# Nanobody mutations at the surface of an Icd-like protein

The surface covered by this nanobody was mostly a stretch of β-strands carrying hydrophobic side chains and a few arginines, bordered by loops and a helical segment with a glutamate. It belongs to the host cell division inhibitor Icd-like protein of Enterobacteriaceae. All structures and binding outcomes here were computed, not measured.

Target sequence: MATTLTPSHPQFVFVFAAVRRADRKPRICMLRAVAGDEHAARLSLVRDYILSFAGRLPVAEVRA

Starting nanobody: QVQLQESGGGLVQPGGSLRLSCAASGFTIRHYLSYWVRQAPEKGLEWVSTISSSGRYPYYKDSVKGRFTVSRDNAKNTLYLQMNSLKPEDAAQYYCAAYDLSYYDNPEYRGQGTQVTVSS

Structure prediction before any mutation:
Amino acid sequence: MATTLTPSHPQFVFVFAAVRRADRKPRICMLRAVAGDEHAARLSLVRDYILSFAGRLPVAEVRA
Amino acid sequence: QVQLQESGGGLVQPGGSLRLSCAASGFTIRHYLSYWVRQAPEKGLEWVSTISSSGRYPYYKDSVKGRFTVSRDNAKNTLYLQMNSLKPEDAAQYYCAAYDLSYYDNPEYRGQGTQVTVSS
């Protein structure tokens, strides 16, 4: 719910179950992307991977 | 040495229940996002469920939502997958895995799996 924001928009860590498009044997790996919404998170990865949504976490949930 | 060890698989009738466990040793699972995947010969490898490190954010593949419950007991360094209303389609080798989202380069850990068989 980020309709009105001060200097920065809320960000989430999106997690995807992913299969690399170039792999001859499909293997699931987990990928993360930090973004404001799922669509933006997918754009950075979709060229190389077939993605299934596997989670959205607040940044505070992730250490670092 | 870092290990994940799955257990609790077995043979069950359709509509039955199983509870899978995944015990971690050599590291503290508390700091890791954890997930379950499954492998069946006909379907390949599928993601099933994710749970955040705190246990507060569970997620499920649509086909298991409402039937499976992922959880964790960080004091026991153990992950769980409660599987209810099992269907023949759920038969697979189930693997637990852990990934530390705090570090960009951390390796993924995965167990050797436990077999779930659903007989008619």

Numbering runs sequentially along each chain and follows no antibody scheme. Each candidate was built on the best design so far, called the parent, and compared with it. Mutations always refer to the binder.

## 1. L101I/Y103F

In CDR3, Leu101 lay against target Val15, Arg32 and Val62, with its backbone hydrogen-bonded to Arg32, while Tyr103 only grazed target Arg63. Predicted binding moved upward with L101I/Y103F, and this candidate became the parent.

Ile101 kept the Arg32 and Val62 contacts and exchanged Val15 for target Val13. Phe103 made no lasting contact, and binder Ser102 lost its hydrogen bond to the Arg63 backbone. Isoleucine may have fitted the valines better, but this pair alone could not assign credit.

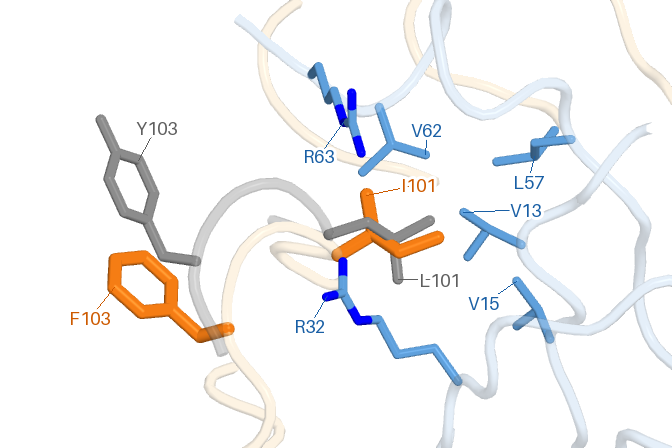
L101I/Y103F, with old side chains in gray, new ones in orange, and target residues including Val13, Val15, Arg32 and Val62 in blue. Only one of the repeated predictions is pictured each time, with dashes for its possible hydrogen bonds; only those that persist from model to model count as bonds in the text.

## 2. Y57E/E108D

Tyr57 in CDR2 rested on target Leu57, Pro58 and Glu61, and Glu108 in CDR3 brushed target Met30. Y57E/E108D yielded a binder predicted to grip less firmly than the parent, and it was dropped.

Glu57 still reached Leu57 and Pro58 but put a negative charge beside Glu61, to which binder Ser52 and Ser54 each lost a hydrogen bond. Asp108 only skimmed target Ile28. Charge repulsion and loss of the ring were plausible causes, though E108D may have contributed.

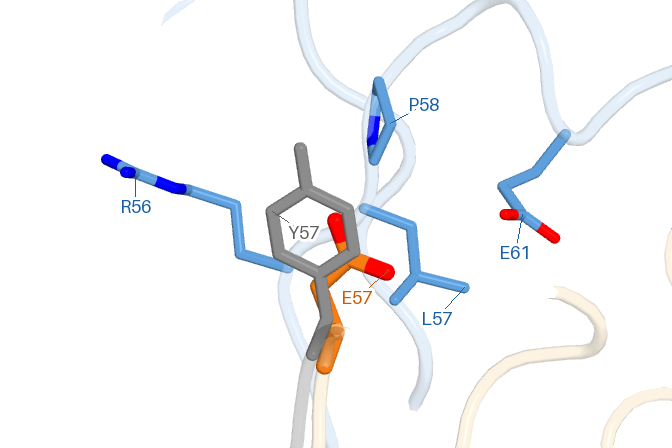
Y57E beside target Arg56, Leu57, Pro58 and Glu61.

## 3. I29L

Ile29 in CDR1 had no persistent contact with the target. What I29L did to predicted binding was leave it about as it was, so the parent stayed. Leu29 also went without a partner, which probably explains why this conservative swap mattered so little.

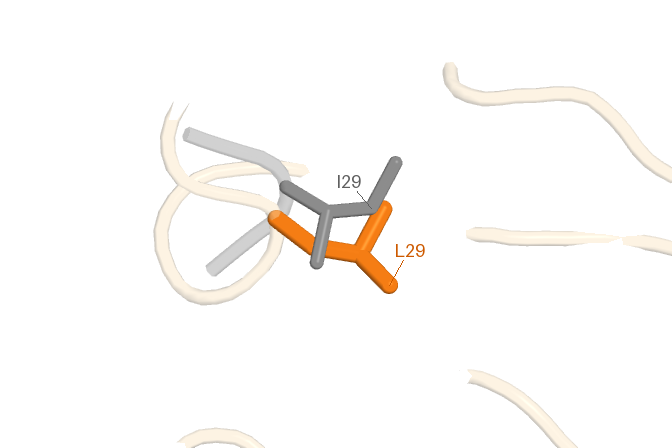
I29L, with no target residue near enough to draw.

## 4. Y59H

Tyr59 in CDR2 lay along target Phe53, Ala54, Gly55 and Arg56 and hydrogen-bonded to the Arg56 backbone. Adding Y59H was predicted to make little difference to binding, and it was not kept.

His59 reproduced all of these contacts. A flat ring with a hydrogen-bonding group seemed sufficient for this strand.

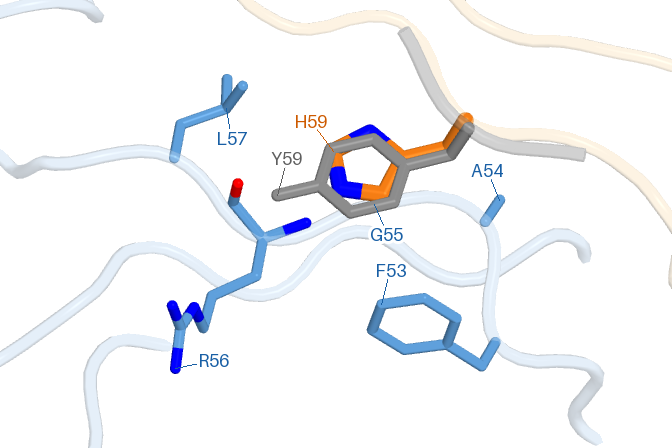
Y59H along target Phe53, Ala54, Gly55 and Arg56.

## 5. S34M

Ser34 in CDR1 did not engage the target in any stable way. With S34M, the direction of predicted binding was upward, and the mutation was carried forward.

Met34 did not engage the target either, so the contacts did not explain the gain. The larger hydrophobic side chain might have improved packing inside the nanobody and steadied its loops.

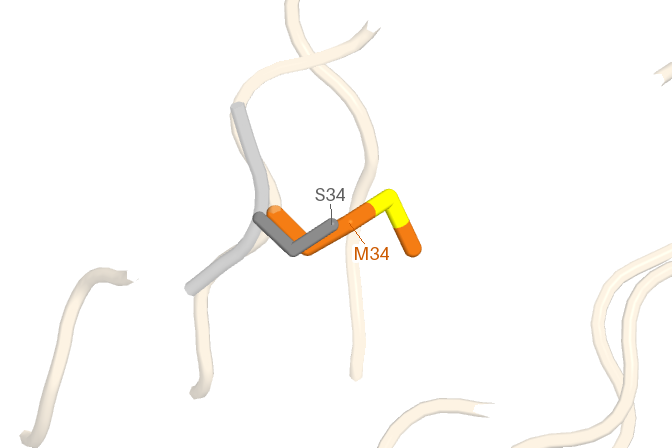
S34M, with no target residue within drawing distance.

## 6. H31E

His31 in CDR1 had touched target Arg63 in the starting model but held no regular contact in this parent. H31E yielded a binder expected to grip about as firmly, and the parent was retained.

Glu31 formed a salt bridge with Arg63, while binder Trp47 lost its packing against target Phe53. These changes may have cancelled, and exposed salt bridges often add little because water competes for both charges.

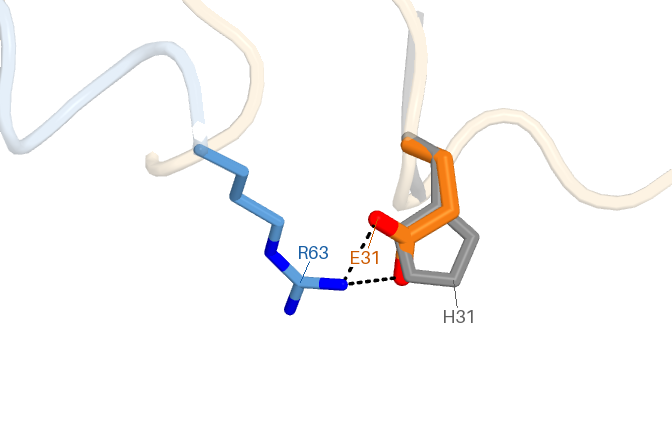
H31E next to target Arg63.

## 7. L33V/E108M

Leu33 in CDR1 sat against target Val15, and binder Glu108 lightly touched target Ile28 and Cys29. What L33V/E108M did to computed binding was weaken it greatly, and the pair was discarded.

The nanobody shifted on the target. Val33 now met target Leu57 and Val62, Met108 found no stable partner, and binder Ile101 left target Val13. New contacts, including binder Tyr35 on Val15, did not compensate. Shortening residue 33 may have unseated the binder, but neither mutation was tested alone.

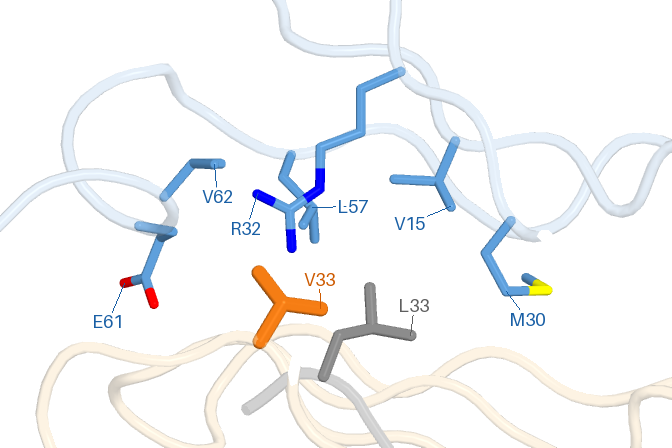
L33V among target Val15, Met30, Leu57 and Val62.

## 8. T50Y

Thr50 in CDR2 hydrogen-bonded to the backbone of target Ala54. Adding T50Y was predicted to make binding far weaker, so the parent stood.

The complex could no longer be modelled with confidence, leaving no Tyr50 contacts to interpret. Most likely, a large ring did not fit where threonine had approached the target backbone closely.

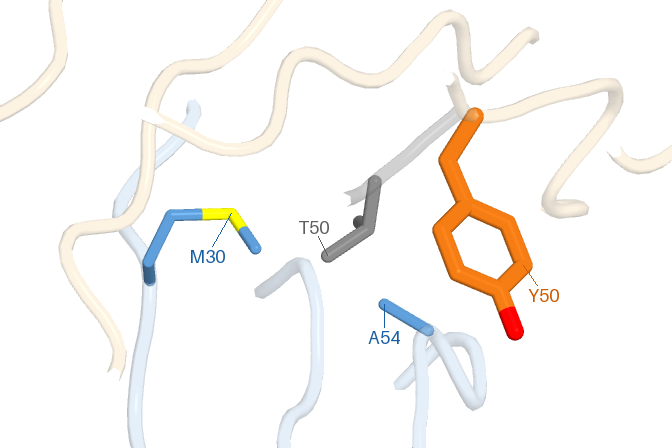
T50Y with target Met30 and Ala54.

## 9. Y57H

Binder Tyr57 covered target Leu57, Pro58 and Glu61. Predicted binding went downward with Y57H, and tyrosine was kept.

His57 still touched Leu57 and Pro58 and even hydrogen-bonded to Glu61. However, binder Ser52 stopped packing against that glutamate, and binder Ser54 lost its backbone hydrogen bond to it. The larger tyrosine ring may have held Glu61 in place for both serines.

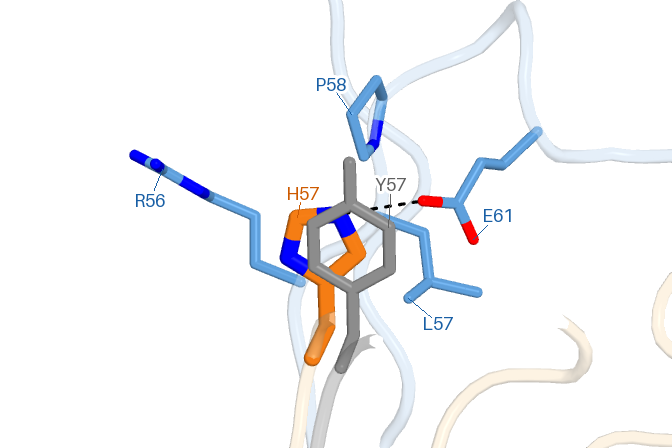
Y57H near target Arg56, Leu57, Pro58 and Glu61.

## 10. N106D

Asn106 in CDR3 lacked a consistent partner on the target. N106D gave a binder modelled as gripping about as firmly as the parent, and it was not adopted.

Asp106 packed against target Met30, and their backbones formed a hydrogen bond. Why these added contacts brought no benefit was unclear.

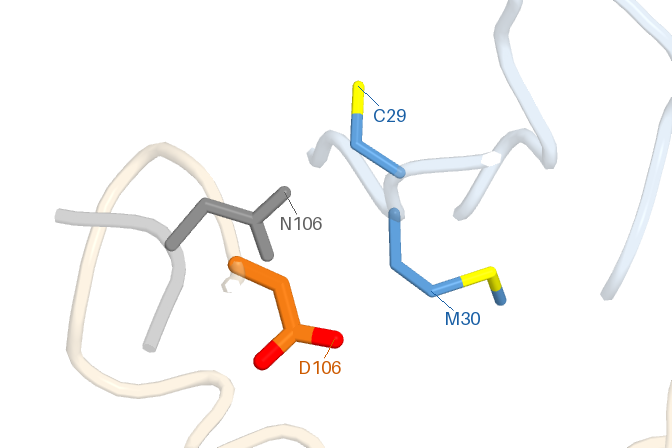
N106D beside target Cys29 and Met30.

## 11. S102V

In this parent's model, Ser102 in CDR3 again hydrogen-bonded to the backbone of target Arg63. What S102V did to predicted binding was strengthen it, making this candidate the new parent.

Val102 gave up that bond and settled against target Val62, which binder Ile101 also touched. Extending this hydrophobic cluster was probably worth more than a polar contact that came and went.

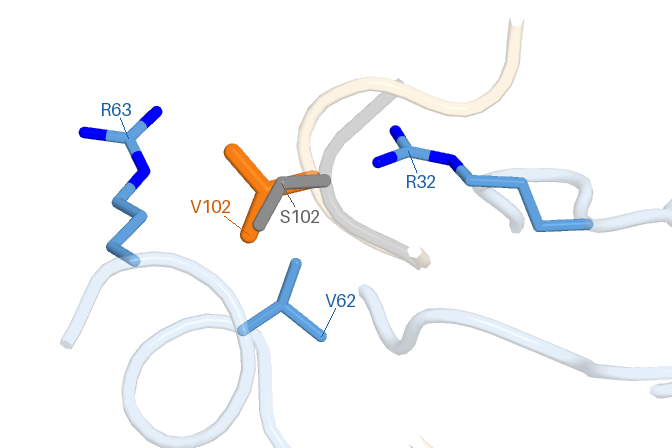
S102V with target Arg32, Val62 and Arg63.

## 12. Y99H

Tyr99 in CDR3 leaned on target Met30. Adding Y99H made the expected binding weaker, and the parent was unchanged.

His99 still touched Met30, and the backbone of binder Asp100 gained a hydrogen bond to target Arg32, but binder Ile101 lost target Val13. The smaller, more polar ring may have suited methionine less well or altered how CDR3 sat.

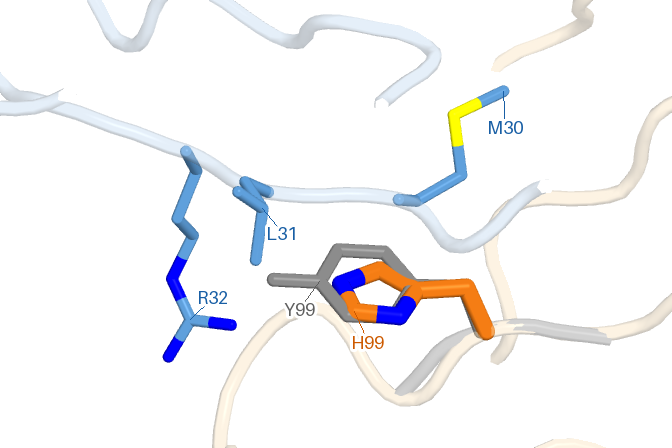
Y99H against target Met30, Leu31 and Arg32.

## 13. I101L

Binder Ile101 contacted target Val13, Arg32 and Val62, and I101L restored the starting residue. The direction of predicted binding was downward, so isoleucine stayed.

Leu101 kept the Arg32 and Val62 packing and its backbone hydrogen bond to Arg32, but missed Val13. This isolated one mutation from the first candidate and suggested that isoleucine's branching helped by reaching that valine.

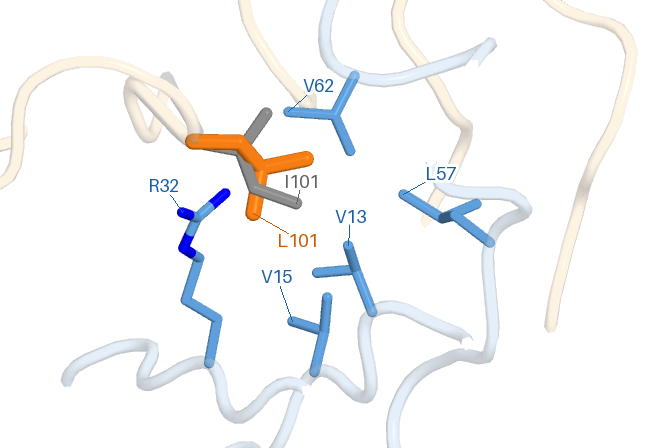
I101L among target Val13, Val15, Arg32 and Val62.

## 14. S53P/Y99W

Ser53 in CDR2 made only glancing contact with target Glu61, while binder Tyr99 rested on target Met30. S53P/Y99W yielded a binder predicted to hold the target less firmly, and it was set aside.

Pro53 packed against Glu61, and Trp99 spread across target Met30, Leu31 and Arg32. Meanwhile, binder Ile101 and Glu108 lost their packing with target Val13 and Cys29, respectively. Tryptophan, like histidine, may have disturbed CDR3, though proline could also have been responsible for the drop.

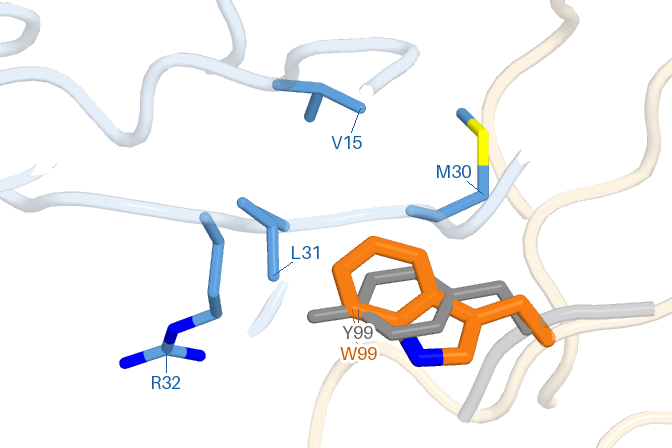
Y99W with target Val15, Met30, Leu31 and Arg32.

## 15. T50Y

Binder Thr50, still hydrogen-bonded to the backbone of target Ala54, was replaced again, now in a parent carrying S102V. What T50Y did to predicted binding was weaken it severely, and it was rejected.

Once more, no reliable binding arrangement emerged. The repeat supported the idea that this position had too little room for tyrosine.

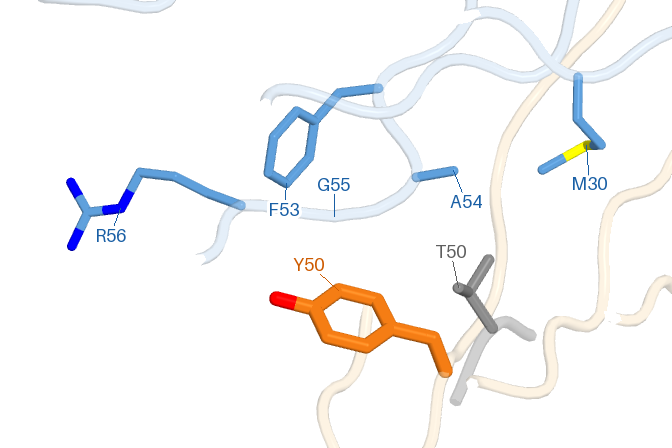
T50Y near target Met30, Phe53, Ala54, Gly55 and Arg56.

## 16. Y57N

The ring of binder Tyr57 spanned target Leu57, Pro58 and Glu61. Adding Y57N was predicted to make binding weaker, and the parent remained.

Asn57 reached only Leu57. Target Glu61 again lost its packing with binder Ser52 and its hydrogen bond to the backbone of binder Ser54. Every replacement at position 57 shared these losses, which pointed to the missing tyrosine ring as the common cause.

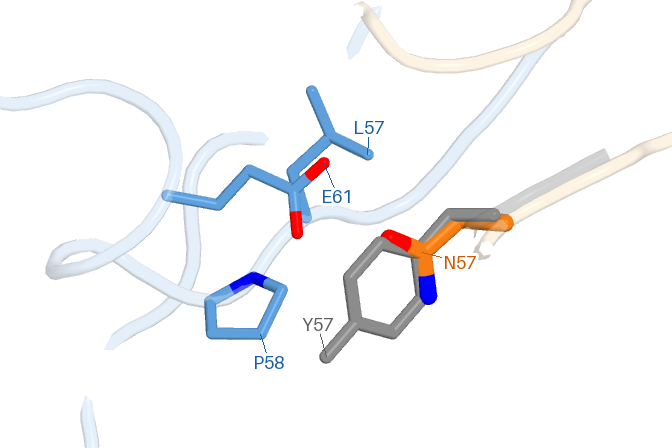
Y57N beside target Leu57, Pro58 and Glu61.

## The best design and what this target wants

The best design was candidate 11, carrying S34M/L101I/S102V/Y103F, and its predicted binding was far better than that of the starting nanobody.

Final sequence: QVQLQESGGGLVQPGGSLRLSCAASGFTIRHYLMYWVRQAPEKGLEWVSTISSSGRYPYYKDSVKGRFTVSRDNAKNTLYLQMNSLKPEDAAQYYCAAYDIVFYDNPEYRGQGTQVTVSS

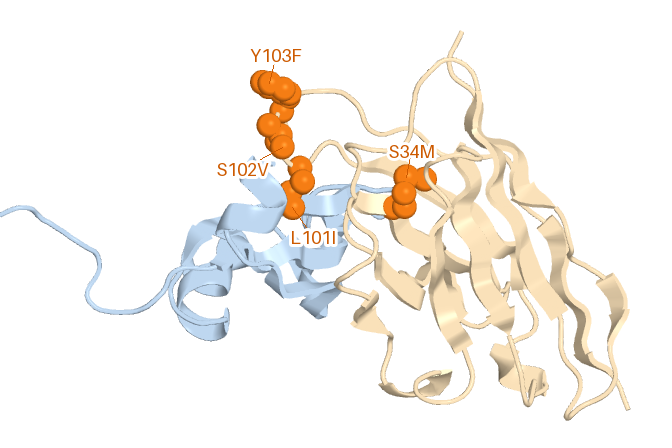
The whole final complex, with the target in pale blue, the binder in pale orange, and side chains that differ from the start as orange spheres.

In CDR3, the predictions favored β-branched hydrophobic side chains: Ile101 against target Val13 and Val62, and Val102 against Val62. They also favored keeping binder Tyr99 on target Met30. In CDR1, methionine was preferred to serine at position 34 despite lacking a direct contact, and Leu33 on target Val15 looked worth preserving, although it was changed only in a pair.

In CDR2, they favored the small Thr50 against the target backbone, tyrosine or histidine at 59, and Tyr57 alongside Ser52 and Ser54 around target Glu61. The binder's framework also carried part of the final interface, with Val37 and Leu45 on target Ile28 and Trp47 on target Ala17, Phe53 and Ala54, but those positions were never varied.

The predictions argued against a bulky ring at binder position 50, smaller polar or acidic residues at 57, and changes that drew residue 101 off target Val13. They favored preserving this packing over adding a lone salt bridge or hydrogen bond.